# Tuning a minibinder against a MarR family regulator

The starting design is a 64-residue minibinder with three helices, set against a MarR family DNA-binding transcriptional regulator from Eubacteriales.

Target sequence: MREIIAEDLLTFLPAFYKKLMKGISITGISKQQLWLLHLVENYDEKPMSYYSEKMMIPKSNLTSISEKLIQDGLIERVFDPKDRRVILLKITEKGRAFLKECKQKSKQDILKKLEVLDENDIKKLGQLFDELKIIFNKLD

Starting binder: SDEDMSPEERRRKRRIIKRAYKSHKFLTGLEVTEAEFAKHFEGLSAEQAIKKFLKSMLEFMSQF

The two are predicted to dock like this:
Amino acid sequence: MREIIAEDLLTFLPAFYKKLMKGISITGISKQQLWLLHLVENYDEKPMSYYSEKMMIPKSNLTSISEKLIQDGLIERVFDPKDRRVILLKITEKGRAFLKECKQKSKQDILKKLEVLDENDIKKLGQLFDELKIIFNKLD
Amino acid sequence: SDEDMSPEERRRKRRIIKRAYKSHKFLTGLEVTEAEFAKHFEGLSAEQAIKKFLKSMLEFMSQF
Repeated sequence: MREIIAEDLLTFLPAFYKKLMKGISITGISKQQLWLLHLVENYDEKPMSYYSEKMMIPKSNLTSISEKLIQDGLIERVFDPKDRRVILLKITEKGRAFLKECKQKSKQDILKKLEVLDENDIKKLGQLFDELKIIFNKLD
Repeated sequence: SDEDMSPEERRRKRRIIKRAYKSHKFLTGLEVTEAEFAKHFEGLSAEQAIKKFLKSMLEFMSQF
């Protein structure tokens, strides 16, 4: 049982998410850049290696992804005061505002996709998400 | 380290990492080799690898 659930979480959940988000576009940056921006907002002022580890990518990929975010003023590089050789990424107020707008637009796009569902389907979906939230809160 | 694992546990971990790699590539679109991806799970048990991957993917999916 648990092995089957682990397999489903590794494969079905990502596939379901991608199907849900198909056709939803993010203006101005890639989804990889949006992911980094989201991580910096949640884990502000961390080394570049922290984010590349979170994203499970090489540090060189992280450096490339960060370049446009820095150029656009959404994040900035700062020196670690304890070790000036370490570069930290810090979110800017422009970056926070950009994320807020992206989240609002994505919510509107998802709401439009949900219009094809009737009231019974919406009720079922809400019950399923309520149960998932309970179970996922047990995963620390 | 992986050398402390039984052969069965090592095979199970390898299967998990291979599936996680395919899902990571499919979901994120990032071009990372399986070998580079697998490095992020060195020293982890199979269960720890599942937890680490799921936590990362949930964070990716919450970006909207």

The binder's first helix runs along target E3, E7 and P14, and the following loop passes target Q32. Its second helix covers target M56 to P58, while its third lays hydrophobic side chains against target L10, Y17 and W35. All structures here are computed, and every outcome reflects the predicted quality of the interface, untested by experiment.

## 1. L30R

Binder L30 rests against target Q32, so what happens with L30R? Predicted binding is weaker. Arginine hydrogen-bonds to Q32 and reaches target N61 and I65, but these contacts may not repay the cost of partly burying a charge.

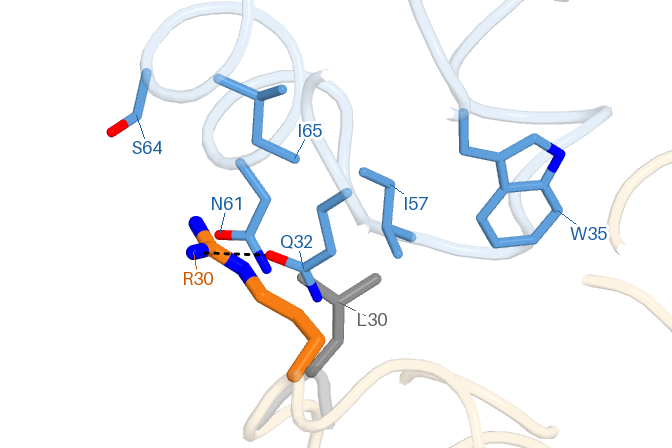
L30R, with the old side chain gray, the new one orange, and target residues including Q32, N61 and I65 blue. Each close-up shows one of several predicted models, with close polar atoms joined by dashes; a bond that most other predictions lack is treated as absent in the text.

## 2. L54I

Does L54I matter where the third helix meets target L9? The change is predicted to be neutral. Isoleucine touches both L9 and L10 of the target, apparently serving much as leucine does.

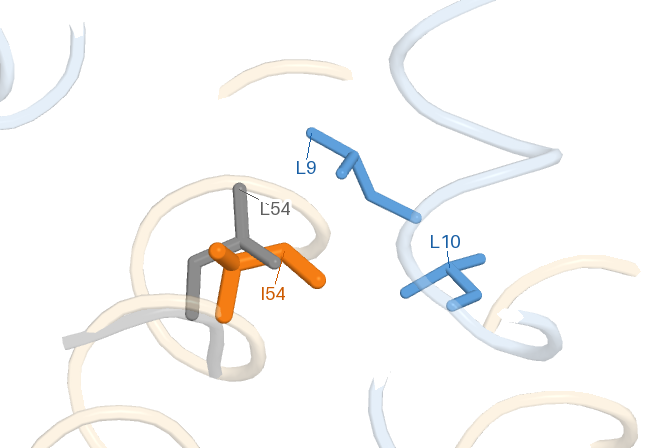
L54I beside target L9 and L10.

## 3. S62L

Binder S62 hydrogen-bonds to target H38, so how does S62L fare? Predicted binding is unchanged. Leucine only grazes H38, while binder R15 gains a salt bridge to target E7. The serine's bond seems dispensable.

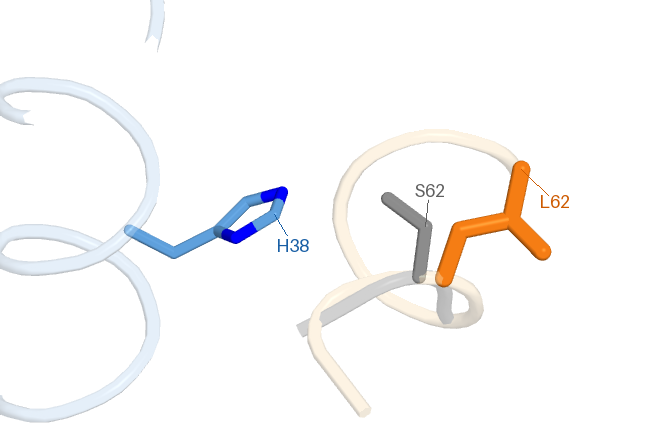
S62L beside target H38.

## 4. L30V

What if L30V shortens the loop leucine that lies against target Q32? No effect on affinity is expected. Valine keeps that contact and adds target I57, suggesting that a smaller nonpolar group is tolerated.

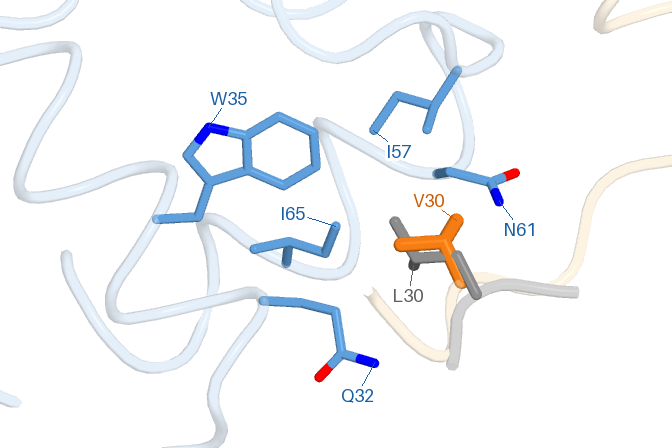
L30V among target Q32, W35 and I57.

## 5. F60M

Binder F60 sits against target Y17 and W35. What does removing its ring through F60M do? Predicted binding stays level. Methionine reaches both aromatic residues, so hydrophobic bulk may suffice here.

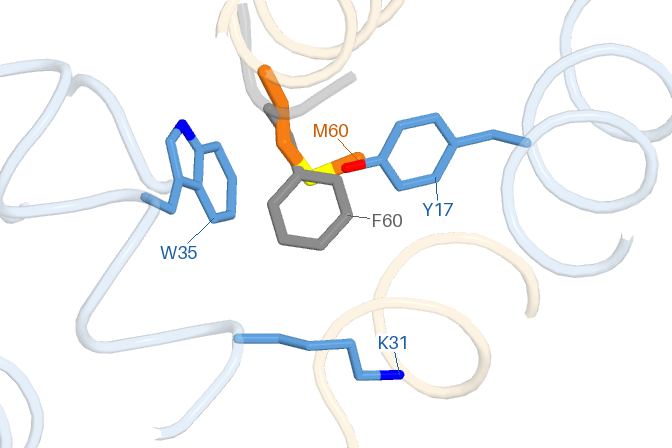
F60M with target Y17, K31 and W35.

## 6. R19H

In the first helix, R19 forms a salt bridge with target E7. How does R19H compare? The mutant is predicted to bind about as well. Histidine trades the bridge for contact with target L10, which suggests the charge pair is replaceable.

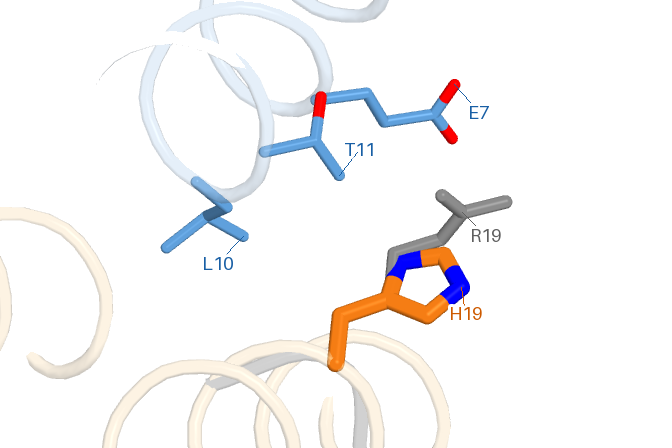
R19H near target E7, L10 and T11.

## 7. I50V

Binder I50, in the third helix, only brushes target A6. Does I50V make a difference? It is predicted to be neutral. Valine settles against A6, probably too small a contact to matter.

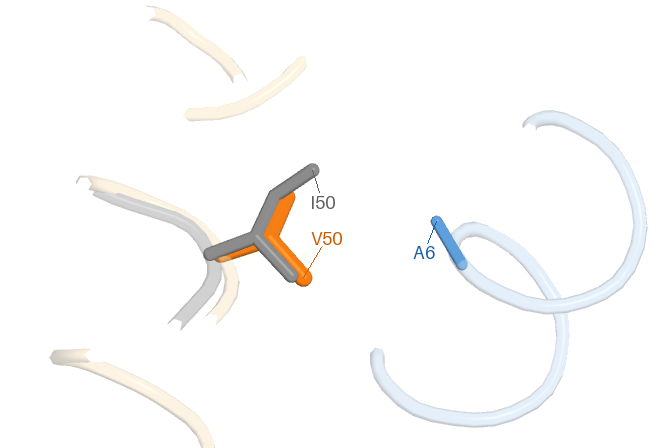
I50V beside target A6.

## 8. L54V

How does the interface respond when L54V trims the leucine touching target L9? Predicted binding is unchanged, and the starting design is still the incumbent. Valine retains the contact, so this position seems indifferent among the aliphatic shapes tried.

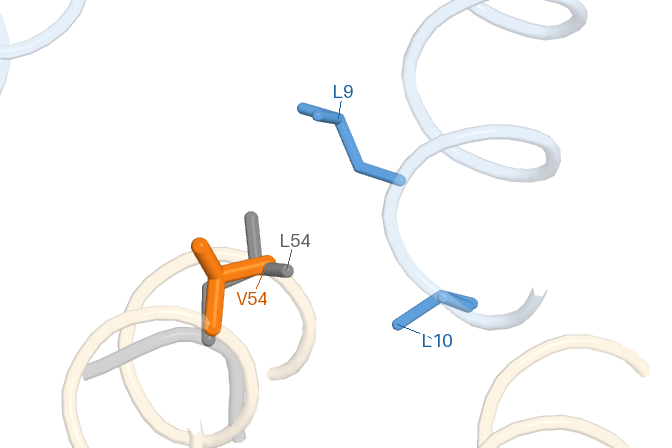
L54V beside target L9 and L10.

## 9. L30F

What follows when L30F replaces the leucine next to target Q32 with an aromatic residue? Predicted binding is stronger, and this mutant becomes the incumbent. Phenylalanine touches target Q32, W35, M55, I57 and I65, and the backbone of binder G29 gains a hydrogen bond to Q32. The ring likely fills a largely hydrophobic pocket that leucine and valine underfill and that suits charged arginine poorly.

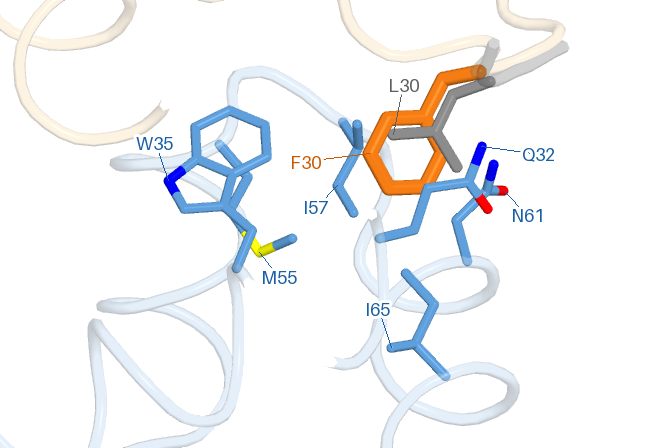
L30F among target Q32, W35, M55, I57 and I65.

## 10. R19I

With F30 in place, binder R19 still pairs with target E7. What does R19I do? Affinity is expected to stay about the same. Isoleucine lies against target E7 and L10, and this packing may offset the lost salt bridge.

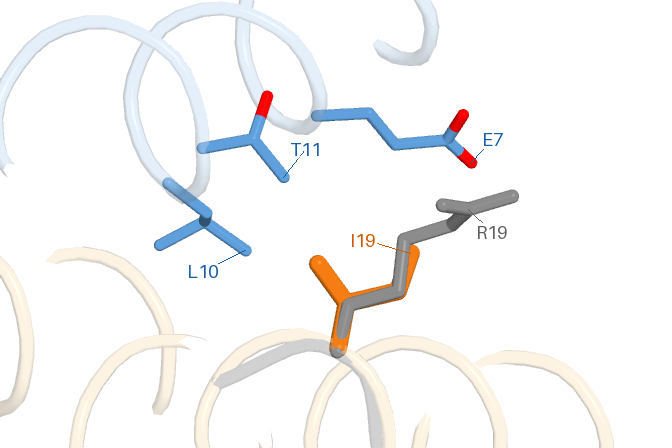
R19I near target E7, L10 and T11.

## 11. M61R

Late in the third helix, M61 contacts target L13 and Y17. What is the effect of M61R? Predicted binding is sharply reduced. Arginine keeps both neighbors and hydrogen-bonds to the L13 backbone, while binder K51 loses contact with target L139. The likely problem is a charge stripped of water in hydrophobic surroundings, a cost that one hydrogen bond seldom covers.

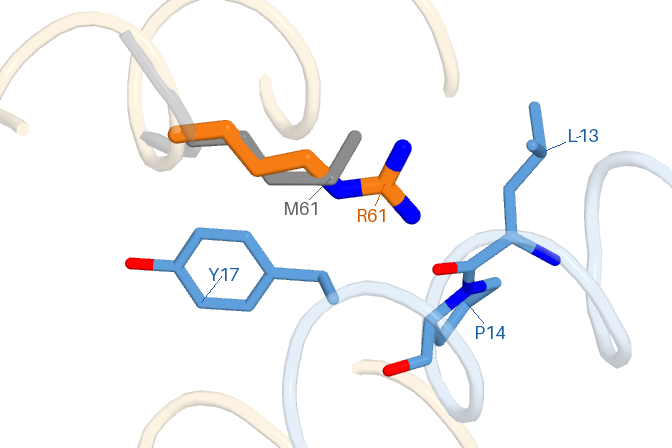
M61R with target L13, P14 and Y17.

## 12. E31D

Binder loop residue E31 makes no lasting contact with the target. Does E31D register? The change is predicted to be neutral. Aspartate also stays clear of the target and carries the same charge, which probably explains the result.

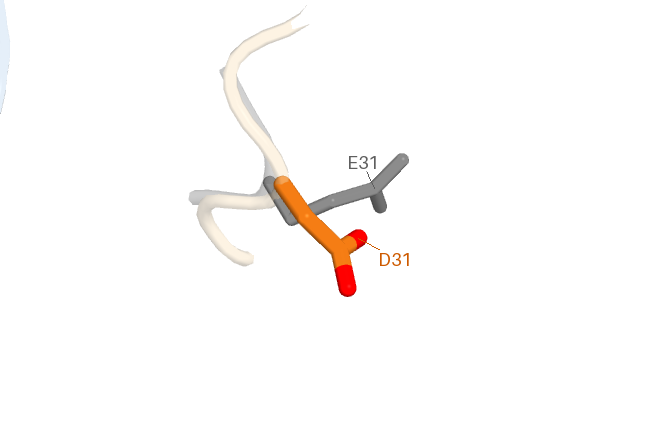
E31D, with no target residue near enough to draw.

## 13. E36W

In the second helix, E36 leans on target P58. What comes of the bulkier E36W? It is predicted to impair binding. Tryptophan covers target M56, I57 and P58, but binder H40 loses its hydrogen bond and packing with target E53, and binder G29 loses its bond to target Q32. The large ring may win its contacts by shifting neighboring parts of the interface.

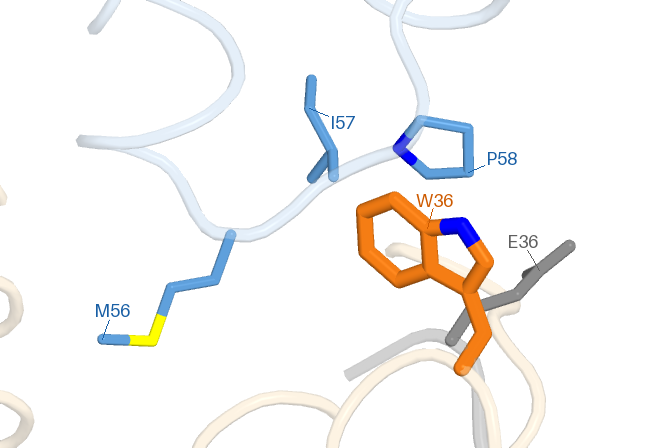
E36W against target M56, I57 and P58.

## 14. Q63A

Binder Q63 touches target L34, W35 and H38 and hydrogen-bonds to the W35 backbone. What happens when Q63A cuts it back to a methyl group? The change is expected to enhance affinity, and it joins L30F in the incumbent. Alanine still meets L34 and H38. Nearby, binder F64 exchanges target S106 for target K31, and binder S62 loses its bond to H38. A small, helix-friendly residue may let the end of the helix seat more comfortably, even with fewer hydrogen bonds.

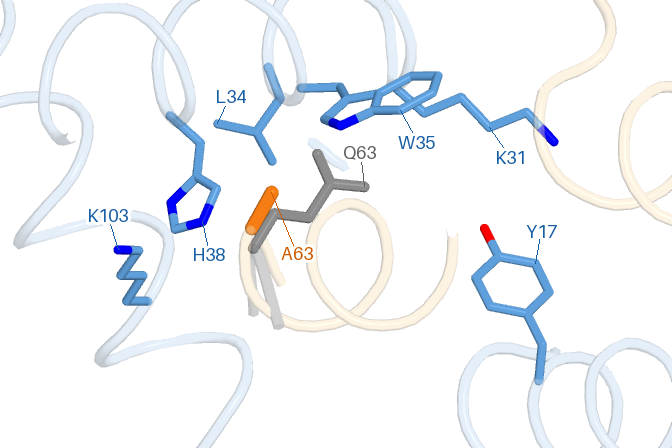
Q63A with target residues including L34, W35 and H38.

## 15. L27M

In the first helix, L27 lies against target P14 and Y17, and its backbone hydrogen-bonds to target K31. How does L27M fare? Predicted binding is improved, and the incumbent takes on this change too. Methionine keeps those contacts, reaches target L13 and adds a backbone hydrogen bond to Y17. Binder M61 and F64 also pick up target M21 and I24, respectively. The longer, unbranched chain plausibly fits further into this hydrophobic patch.

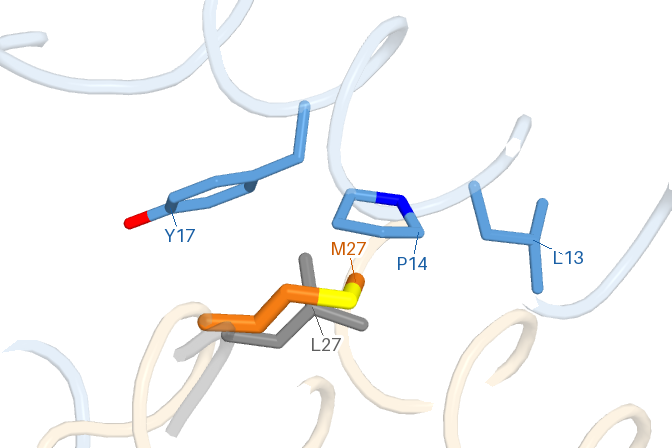
L27M with target L13, P14 and Y17.

## 16. R19I

Binder R19 now hydrogen-bonds to target T11 and the E7 backbone, besides its salt bridge to E7. What does R19I do in this setting? Predicted binding is again unchanged. Isoleucine touches target L10, as does binder I16, and binder R15 forms a bridge to E7, perhaps standing in for the missing arginine.

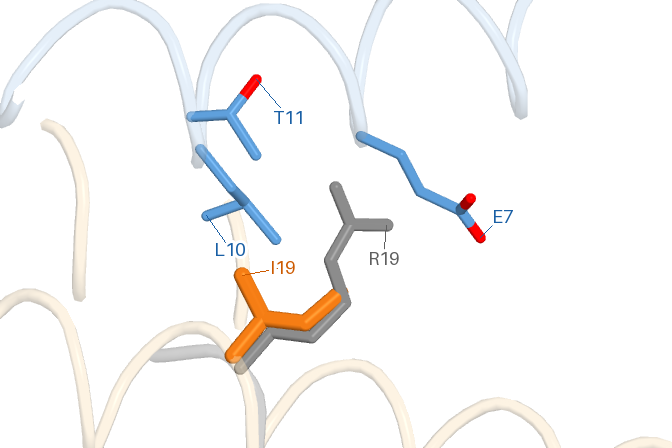
R19I alongside target E7, L10 and T11.

## 17. M61L

In the incumbent, M61 rests on target F16 and M21. How does M61L compare? It is predicted to be neutral and is not kept. Leucine contacts target F16 and Y17. Set beside the arginine mutant, this suggests that nonpolar character matters more here than exact shape.

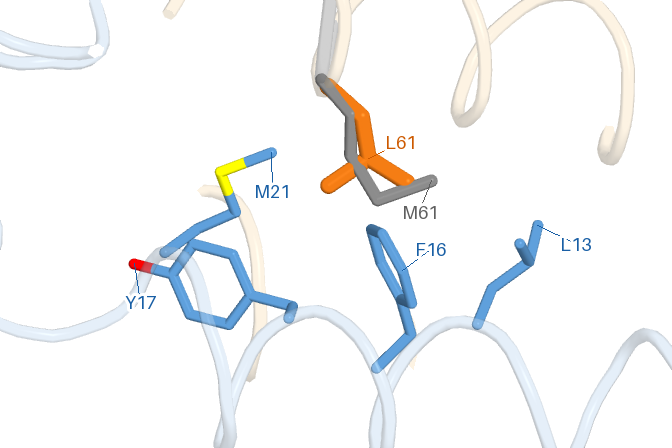
M61L among target L13, F16, Y17 and M21.

## What this target wants from a binder

The best design carries L27M+L30F+Q63A, and its predicted binding is far stronger than that of the start, with a confidently modelled interface.

Final binder: SDEDMSPEERRRKRRIIKRAYKSHKFMTGFEVTEAEFAKHFEGLSAEQAIKKFLKSMLEFMSAF

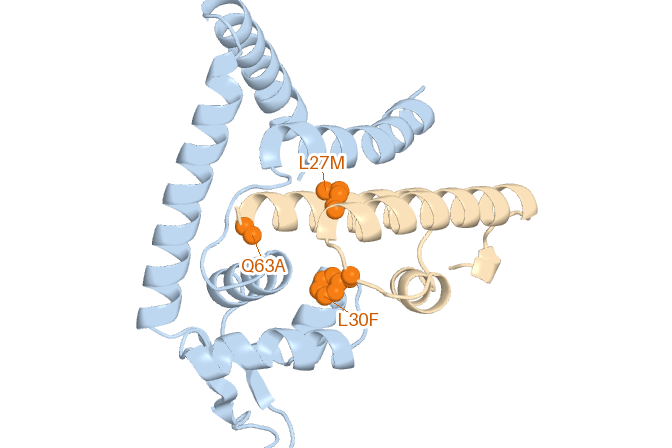
The final complex, with the target pale blue, the binder pale orange and the L27M+L30F+Q63A side chains as orange spheres.

The predictions favor nonpolar side chains sized to their sites. On the binder, that means an aromatic ring at position 30 for the pocket around target W35, M55, I57 and I65, a flexible methionine at 27 against target L13, P14 and Y17, and a small alanine at 63 beside target L34 and H38.

Binder positions 54, 60 and 61 supply hydrophobic packing and accept the similar residues tried, while position 19 can do without its charge. Binder H24, F37, H40, F41 and F53 surround target M56 in the model, though no mutant tests their importance.

The predictions argue against arginine at binder positions 30 and especially 61, and against tryptophan at 36. Each adds local contacts yet weakens predicted binding, so a new contact should be weighed against the charge it may bury and the neighbors it may displace.